# Redesigning a minibinder against a Bernardetia α/β-hydrolase

The surface our binder covered stretched from a β-strand, across neighbouring loops, to a helical patch rich in leucine and phenylalanine. It belonged to a Bernardetia hydrolase or acyltransferase of the α/β superfamily. Every structure and binding outcome you will meet was computed; none was measured.

The target: MNKNNETIIYLFSGLGADQSVFDNLSLLKTRNHQFIKWEEPKIKGLENYALQLSSQIDNTKKVILIGVSFGGMLVSELSKHIQTEKIILISSASNPAELPFLYRLFGKLKLYFLIPTFILNKPNKLLSFAFGISHKKYNKEEKQLYQIIKNSNPKFAKSFIKMILAWEKKEENNANKNSIFKIHGTNDLIIPFCKNKNTNQFLIKNGGHFMILTHSKEINNLIKEILVSS

Our 82-residue starting binder: MSRVRVRDSDFTEDDVQDFKREQFIKMVKLLEDDGDPDFRILAPFVKAVLKNLKLTPDQQTALFLLILFFVAIRRRRRRRRR

In silico complex, binder last:
Amino acid sequence: MNKNNETIIYLFSGLGADQSVFDNLSLLKTRNHQFIKWEEPKIKGLENYALQLSSQIDNTKKVILIGVSFGGMLVSELSKHIQTEKIILISSASNPAELPFLYRLFGKLKLYFLIPTFILNKPNKLLSFAFGISHKKYNKEEKQLYQIIKNSNPKFAKSFIKMILAWEKKEENNANKNSIFKIHGTNDLIIPFCKNKNTNQFLIKNGGHFMILTHSKEINNLIKEILVSS
Amino acid sequence: MSRVRVRDSDFTEDDVQDFKREQFIKMVKLLEDDGDPDFRILAPFVKAVLKNLKLTPDQQTALFLLILFFVAIRRRRRRRRR
Repeated sequence: MNKNNETIIYLFSGLGADQSVFDNLSLLKTRNHQFIKWEEPKIKGLENYALQLSSQIDNTKKVILIGVSFGGMLVSELSKHIQTEKIILISSASNPAELPFLYRLFGKLKLYFLIPTFILNKPNKLLSFAFGISHKKYNKEEKQLYQIIKNSNPKFAKSFIKMILAWEKKEENNANKNSIFKIHGTNDLIIPFCKNKNTNQFLIKNGGHFMILTHSKEINNLIKEILVSS
Repeated sequence: MSRVRVRDSDFTEDDVQDFKREQFIKMVKLLEDDGDPDFRILAPFVKAVLKNLKLTPDQQTALFLLILFFVAIRRRRRRRRR
């Protein structure tokens, strides 16, 4: 076995965003990591897309998965299929039952077509505030968010919204030994906090949906704590 | 057995709902200040509902989505008429 102590951290971003969503993470300077690249979806469904992206993961090494928003949902599905050391969800959900009921209803009624594709890469102050970023307090982070949204691929973003709204829980007989750690903000209006008895959960006061930018000091401390825990 | 760990202070589910409600009220104020004529009429009602009724998390999420959808449609209609 050549699986000595080498560990790779795989980072899954959200809604077609590039790797810059992780720019404030200190682990980028200290840990072996790789950003997952978006691919054209081949088979419909969030679980199938997570499996498609798993080809970028080197299973010969120890694996840690970190996902934000949509990326955390992908990581949660992957936890059913690959051996991981730790899984960290930031501003995300581990299963579809953690999403508001109306999101599941919108998915069943296929109402995602009401969301115009052209707005998904257009930053605006309403969206910034819904994400928990106000210009007066978080001027630097607002600029980071604007650039992330502007650079996002709107076709991917819409496909991923469809996947989220159609996400269904499926039972599997795989032994799942992964430990899931959830980091969530008290003020997240996009994915409201939902207590999950099967995960270790950390709440960040006043954190919104993009607290990975605005509360990066707290996020970095929690990640360090999680990564050294047994 | 699930565990909830809170950094810096302990928050109940009711506390978290209150934080979200306060954030929602701030968003409504921003929309009101933006000067959308249709939303300006609705904003006092929406604030009153949020302040005076104890909405469940699902009800609050529904109101949040309705506001976002309403503003998006109204801004598209105004742009198309120009």

The binder laid its first strand against the target's strand, helix 1 across the loops, and helix 3 on the helical patch. Each mutant was built on the best design so far.

## Phe11→Ala/Met27→Ile/Ala62→Ile

Versus the starting design, this mutant was predicted to bind worse. Binder Phe11 had rested on target Thr186 and Lys205, Met27 on target Leu126 and Phe129, and Ala62 on target Leu102. The mutant could not be placed reliably. Removing the ring probably cost hydrophobic contact, though either isoleucine might have contributed.

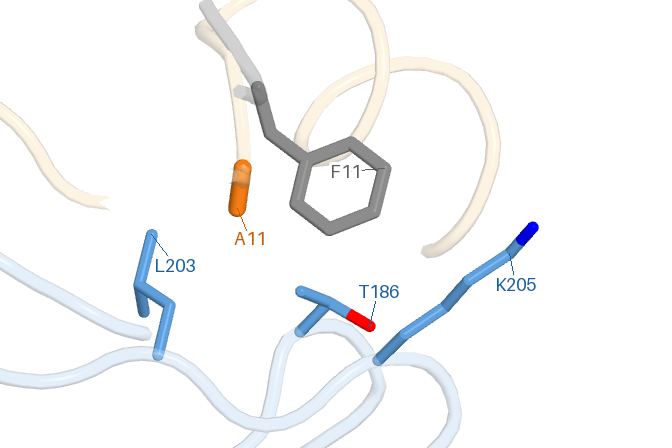
Phe11→Ala, overlaid on the earlier pose, by target Thr186, Leu203 and Lys205, with the old side chain gray, the new orange and the target blue. The close-ups each come from a single predicted structure, whose polar contacts are dashed; the discussion ignores those that don't recur across predictions.

## Phe11→Tyr/Lys20→Leu/Gln23→Leu

Set against the starting design, this was a weaker predicted binder. Binder Gln23 had hydrogen-bonded to target Asn187 and the Phe129 backbone, while Lys20 lay along the target loop around Leu189. No dependable pose emerged. Leucine cannot make glutamine's side-chain bonds, which may have mattered more than the hydroxyl added to Phe11.

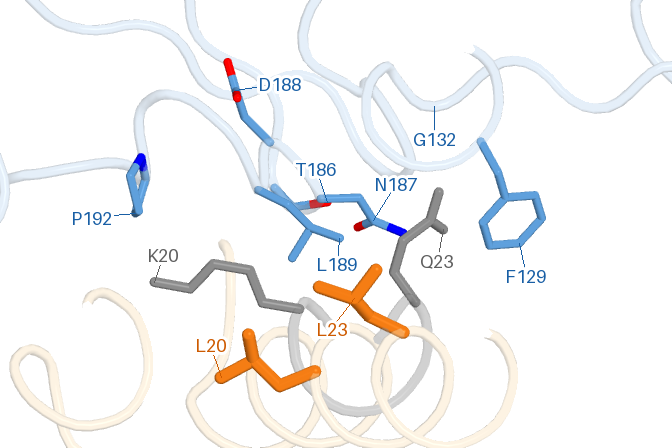
Lys20→Leu/Gln23→Leu, overlaid on the earlier pose, near target Phe129, Asn187 and Leu189.

## Ser2→Glu/Phe19→Gln/Ile67→Thr

These mutations weakened predicted binding and left the pose uncertain. Only binder Phe19 had touched the target consistently, at Thr186. Glutamine may have covered that spot poorly, or the more polar Thr67 may have unsettled the binder's own fold.

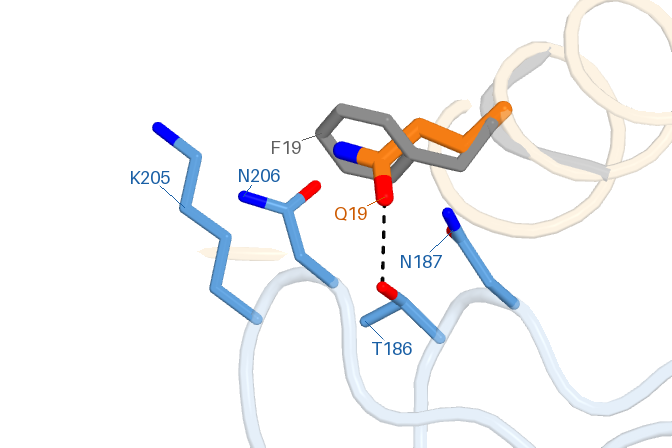
Phe19→Gln beside target Thr186, Asn187 and Lys205.

## Arg7→Val/Lys20→His/Thr61→Asn

Introduced together, these improved the predicted affinity, giving us a new best design to build on.

Binder Arg7 had leaned on target Leu222. Valine, which favors β-strands, kept that contact, packed against target Leu203 and hydrogen-bonded to it backbone to backbone. Nearby, binder Val4 gained target Phe193, Gln201 and Leu203, although Val6 slipped off Leu203.

His20 gave up lysine's packing on target Asn187 and Leu189, but stayed on Pro192 and bonded to the Asp188 backbone. Asn61 kept threonine's contact with target Pro100 and added hydrogen bonds to Tyr103 and the Leu189 backbone. Better strand pairing and polar anchoring both seemed helpful, but we could not divide the credit.

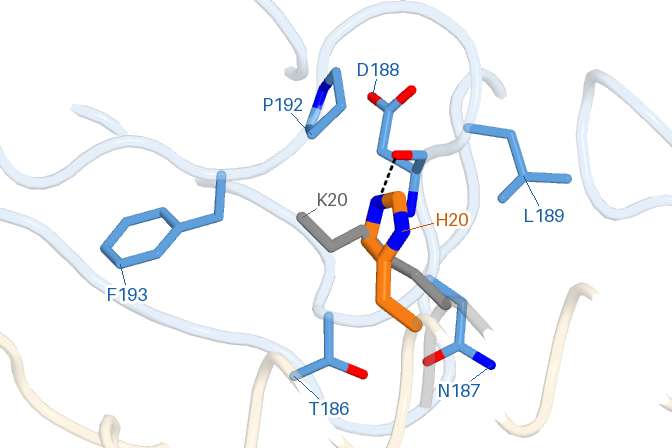
Lys20→His by the target loop containing Asp188, Leu189 and Pro192.

## Phe11→Lys/Leu30→Thr/Phe64→His

Here the predicted effect was a large reduction in binding relative to our new best, with no trustworthy pose. Binder Phe11 had by now added target Leu203 to its partners, Leu30 had touched target Phe129, and Phe64 had covered target Ala130, Leu189 and Ile190. Each replacement was more polar, a likely mismatch for these greasy surfaces.

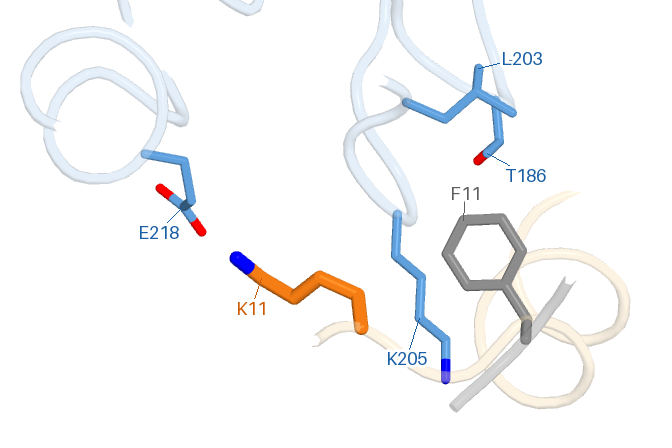
Phe11→Lys, overlaid on the earlier pose, near target Thr186, Leu203 and Lys205.

## Phe11→Leu/Lys26→Asp/Ala72→Ser

Against the best design so far, this mutant was expected to bind worse. It kept a pose, so we could see what moved. Binder Leu11 only grazed target Thr186, losing the ring's contacts with Leu203 and Lys205. Asp26 still touched target Phe129, and Ser72 retained target Phe118 and Ile119 while adding Pro116. Elsewhere, binder Val16 left target Phe193 and Phe69 left target Ile115. Looser packing seemed the likeliest cause.

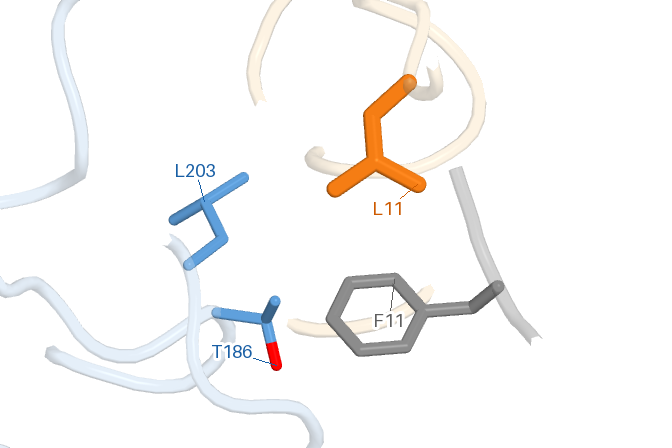
Phe11→Leu near target Thr186 and Leu203, with the old binder overlaid on the new pose.

## Phe24→His/Phe64→Gln/Phe69→Tyr

This variant was a far weaker binder in the model, with no settled position. Binder Phe24 and Phe64 had shared target Leu189, while Phe69 lay on target Ile115 and Pro116. Burying polar groups against such side chains means shedding water without replacing its hydrogen bonds, a plausible penalty here.

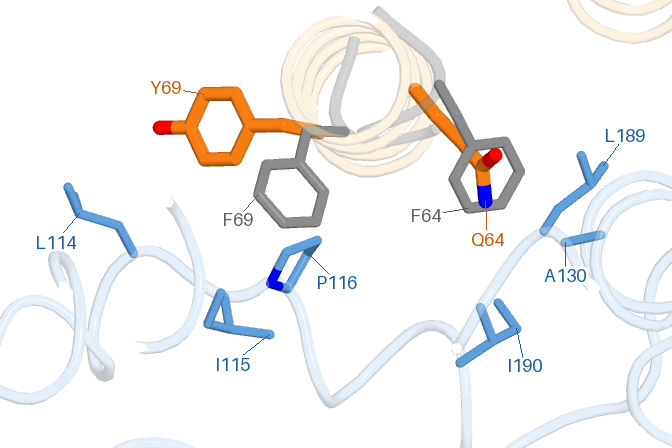
Phe64→Gln/Phe69→Tyr facing target Ile115, Pro116, Leu189 and Ile190.

## Asp10→Glu/Phe11→Ala/Ile73→Met

This combination sharply weakened predicted binding, and the pose became unreliable. Binder Asp10 had lacked a consistent partner, and Ile73 had only brushed target Phe118. Suspicion therefore fell again on Phe11, since alanine's methyl could hardly span target Thr186, Leu203 and Lys205.

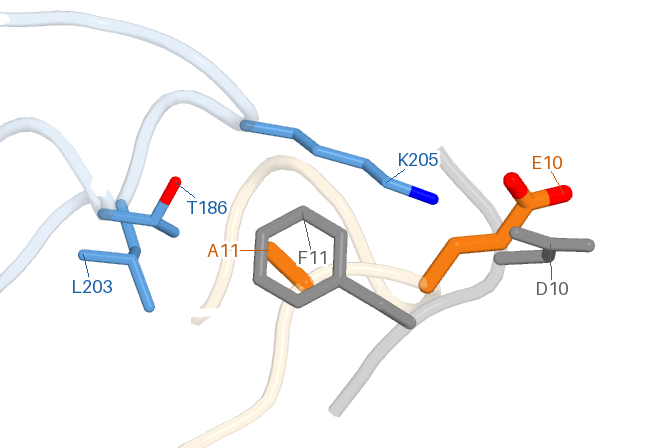
Asp10→Glu/Phe11→Ala near target Thr186, Leu203 and Lys205.

## Glu13→Tyr/Asp58→Glu/Leu65→Tyr

With these, the computed affinity was severely compromised, and no clear pose remained. Binder Glu13 had formed a salt bridge with target Lys195, which tyrosine could not reproduce. Asp58 had bonded to the target's Phe101 backbone, and Leu65 had nestled against target Leu102 and Tyr103. Longer or bulkier replacements may have spoiled both fits.

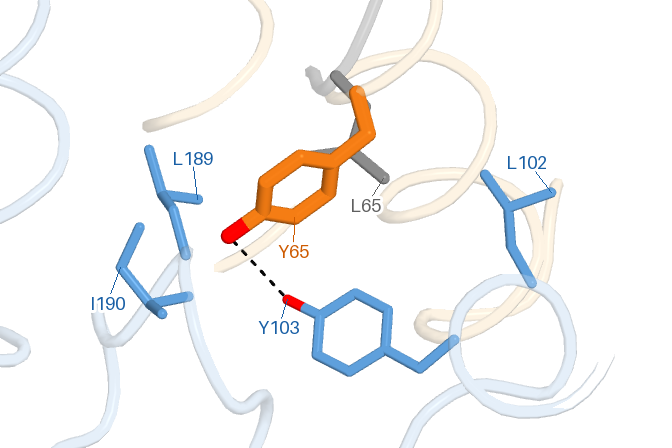
Leu65→Tyr beside target Leu102, Tyr103, Leu189 and Ile190.

## Phe64→Tyr/Phe69→Met/Ala72→Ile

Predicted engagement fell steeply here, leaving the placement unresolved. All these positions lay along binder helix 3. Tyrosine brought a hydroxyl toward the nonpolar target Ala130, Leu189 and Ile190; methionine removed the ring from target Ile115 and Pro116; and isoleucine added bulk where alanine had already reached target Phe118 and Ile119. Shape may have mattered as much as hydrophobicity.

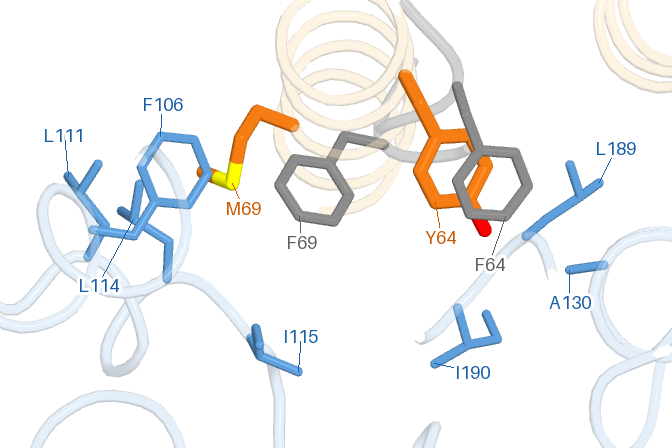
Phe64→Tyr/Phe69→Met among target Leu114, Ile115, Ala130, Leu189 and Ile190.

## Phe11→Asp/Val16→Ser/Ala72→Tyr

Versus the best design so far, this mutant was modelled to bind far worse, without a credible pose. Binder Phe11 and Val16 had jointly covered target Thr186, with Val16 also reaching Phe193. Small polar replacements presumably exposed that patch, while Tyr72 may have crowded target Phe118 and Ile119.

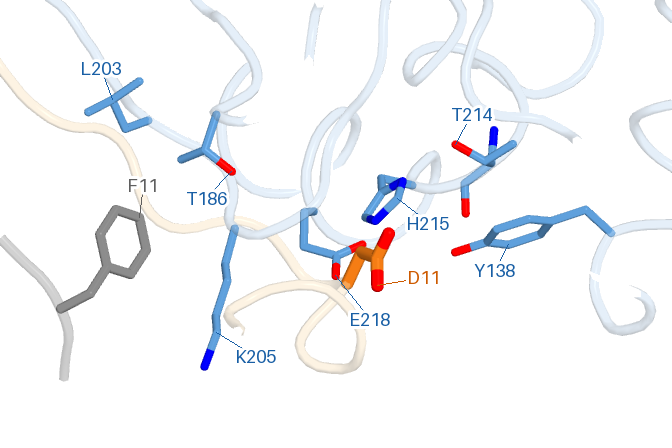
Phe11→Asp, overlaid on the earlier pose, near target Thr186, Leu203, Lys205 and Glu218.

## Val4→Ile/Lys26→Gln/Phe69→Ile

This too was a much weaker predicted binder, and it could not be positioned with confidence. Binder Val4 had sat among target Phe193, Lys195, Gln201 and Leu203, perhaps with little room to grow. Lys26 had touched target Phe129. And isoleucine, though hydrophobic, lacked the flat face Phe69 had offered target Ile115 and Pro116.

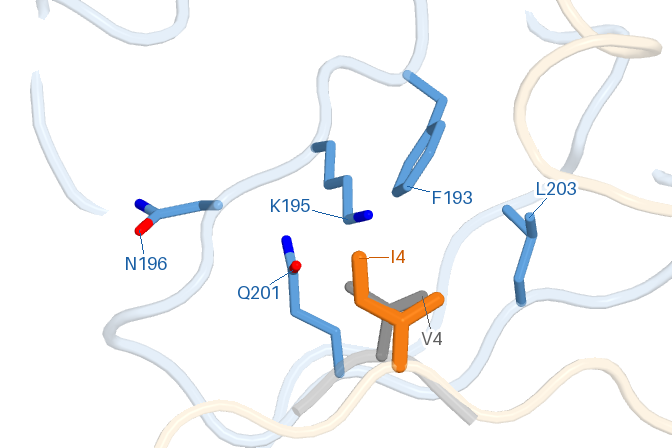
Val4→Ile amid target Phe193, Lys195, Gln201 and Leu203.

## Phe11→Leu/Asp14→Asn/Leu68→Val

These mutations weakened the expected binding. Binder Asp14 had no regular partner, but Leu68 had bridged target Ile119 and Leu126. The earlier Leu11 mutant had kept a pose and this one did not, hinting that the shorter Val68, also a poorer helix former, added its own cost.

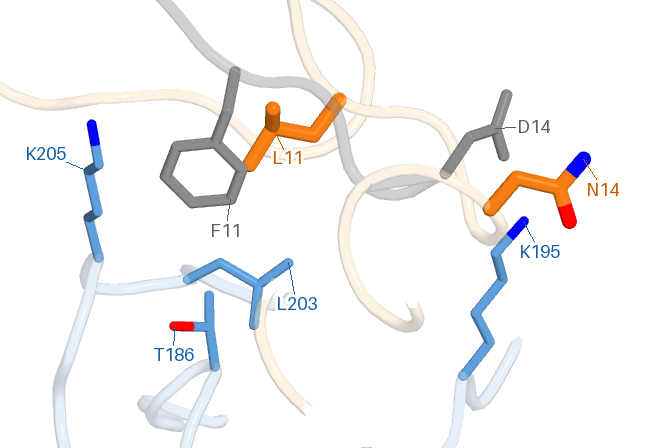
Phe11→Leu/Asp14→Asn, overlaid on the earlier pose, near target Thr186, Lys195, Leu203 and Lys205.

## Lys26→Thr/Phe69→Val/Arg75→His

Together these gave a greatly reduced predicted affinity and an uncertain pose. Binder Lys26 had lain on target Phe129, and Arg75 had merely skimmed target Asn124 and Leu126. Since a pose had survived Lys26→Asp, the likelier culprit was valine, much smaller than the ring it replaced on target Ile115 and Pro116.

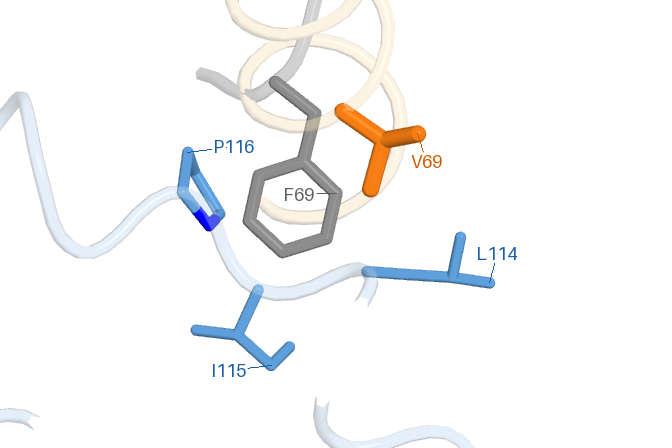
Phe69→Val opposite target Leu114, Ile115 and Pro116.

## Ser9→Gly/Met27→Val/Leu30→Met

The predicted effect was a large improvement over the best design so far, and we kept all of these mutations. Binder Leu30 had been touching only target Phe129; the longer, flexible methionine reached Lys125 and Leu126 as well. Val27 maintained the contact with target Phe129, perhaps leaving Met30 more room.

Gly9 lost serine's faint touch on target Lys205 but may have relaxed the loop: binder Val6 regained target Leu203, and Val7 reached target Glu218. Meanwhile, binder Asp8 approached Glu218, a potentially repulsive pairing, and Asn61 lost its packing on target Tyr103 while keeping the hydrogen bond. No single mutation could claim the gain.

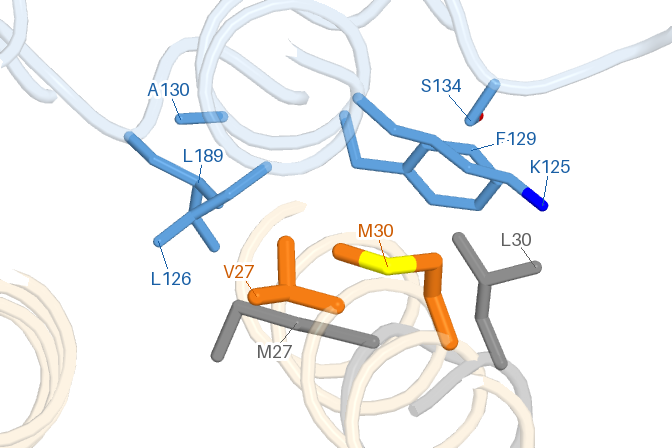
Met27→Val/Leu30→Met beside target Lys125, Leu126 and Phe129.

## The resulting design and its target

That last mutant was the best overall, with a confidently modelled interface and far better predicted binding than the start. It carried Arg7→Val/Ser9→Gly/Lys20→His/Met27→Val/Leu30→Met/Thr61→Asn.

Its sequence: MSRVRVVDGDFTEDDVQDFHREQFIKVVKMLEDDGDPDFRILAPFVKAVLKNLKLTPDQQNALFLLILFFVAIRRRRRRRRR

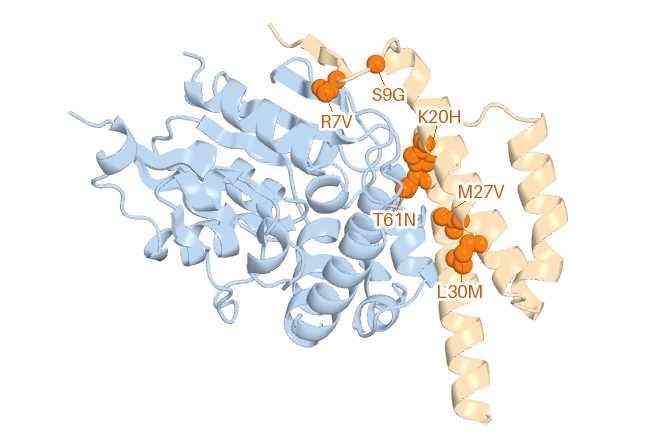
The final complex, with the target pale blue, the binder pale orange and the changed side chains as orange spheres.

So what did this target want? The predictions favored a binder strand paired with target Gln201 and Leu203, carrying compact valines at 4 and 7. They favored phenylalanine at binder position 11 over target Thr186, Leu203 and Lys205, at 64 over Ala130, Leu189 and Ile190, and at 69 over Ile115 and Pro116. Every mutant that replaced one of these rings fared worse, though always with other mutations alongside.

Around them, the models favored binder Val27 and Met30 on target Phe129, leucines at 65 and 68, and a small side chain at 72. Polar residues suited places with partners: binder His20, Gln23, Asp58 and Asn61 at the target's backbone, and Glu13 at target Lys195.

The predictions argued against shrinking those rings or making them polar, crowding helix 3 with bulkier side chains, and trading paired polar groups for hydrophobic ones.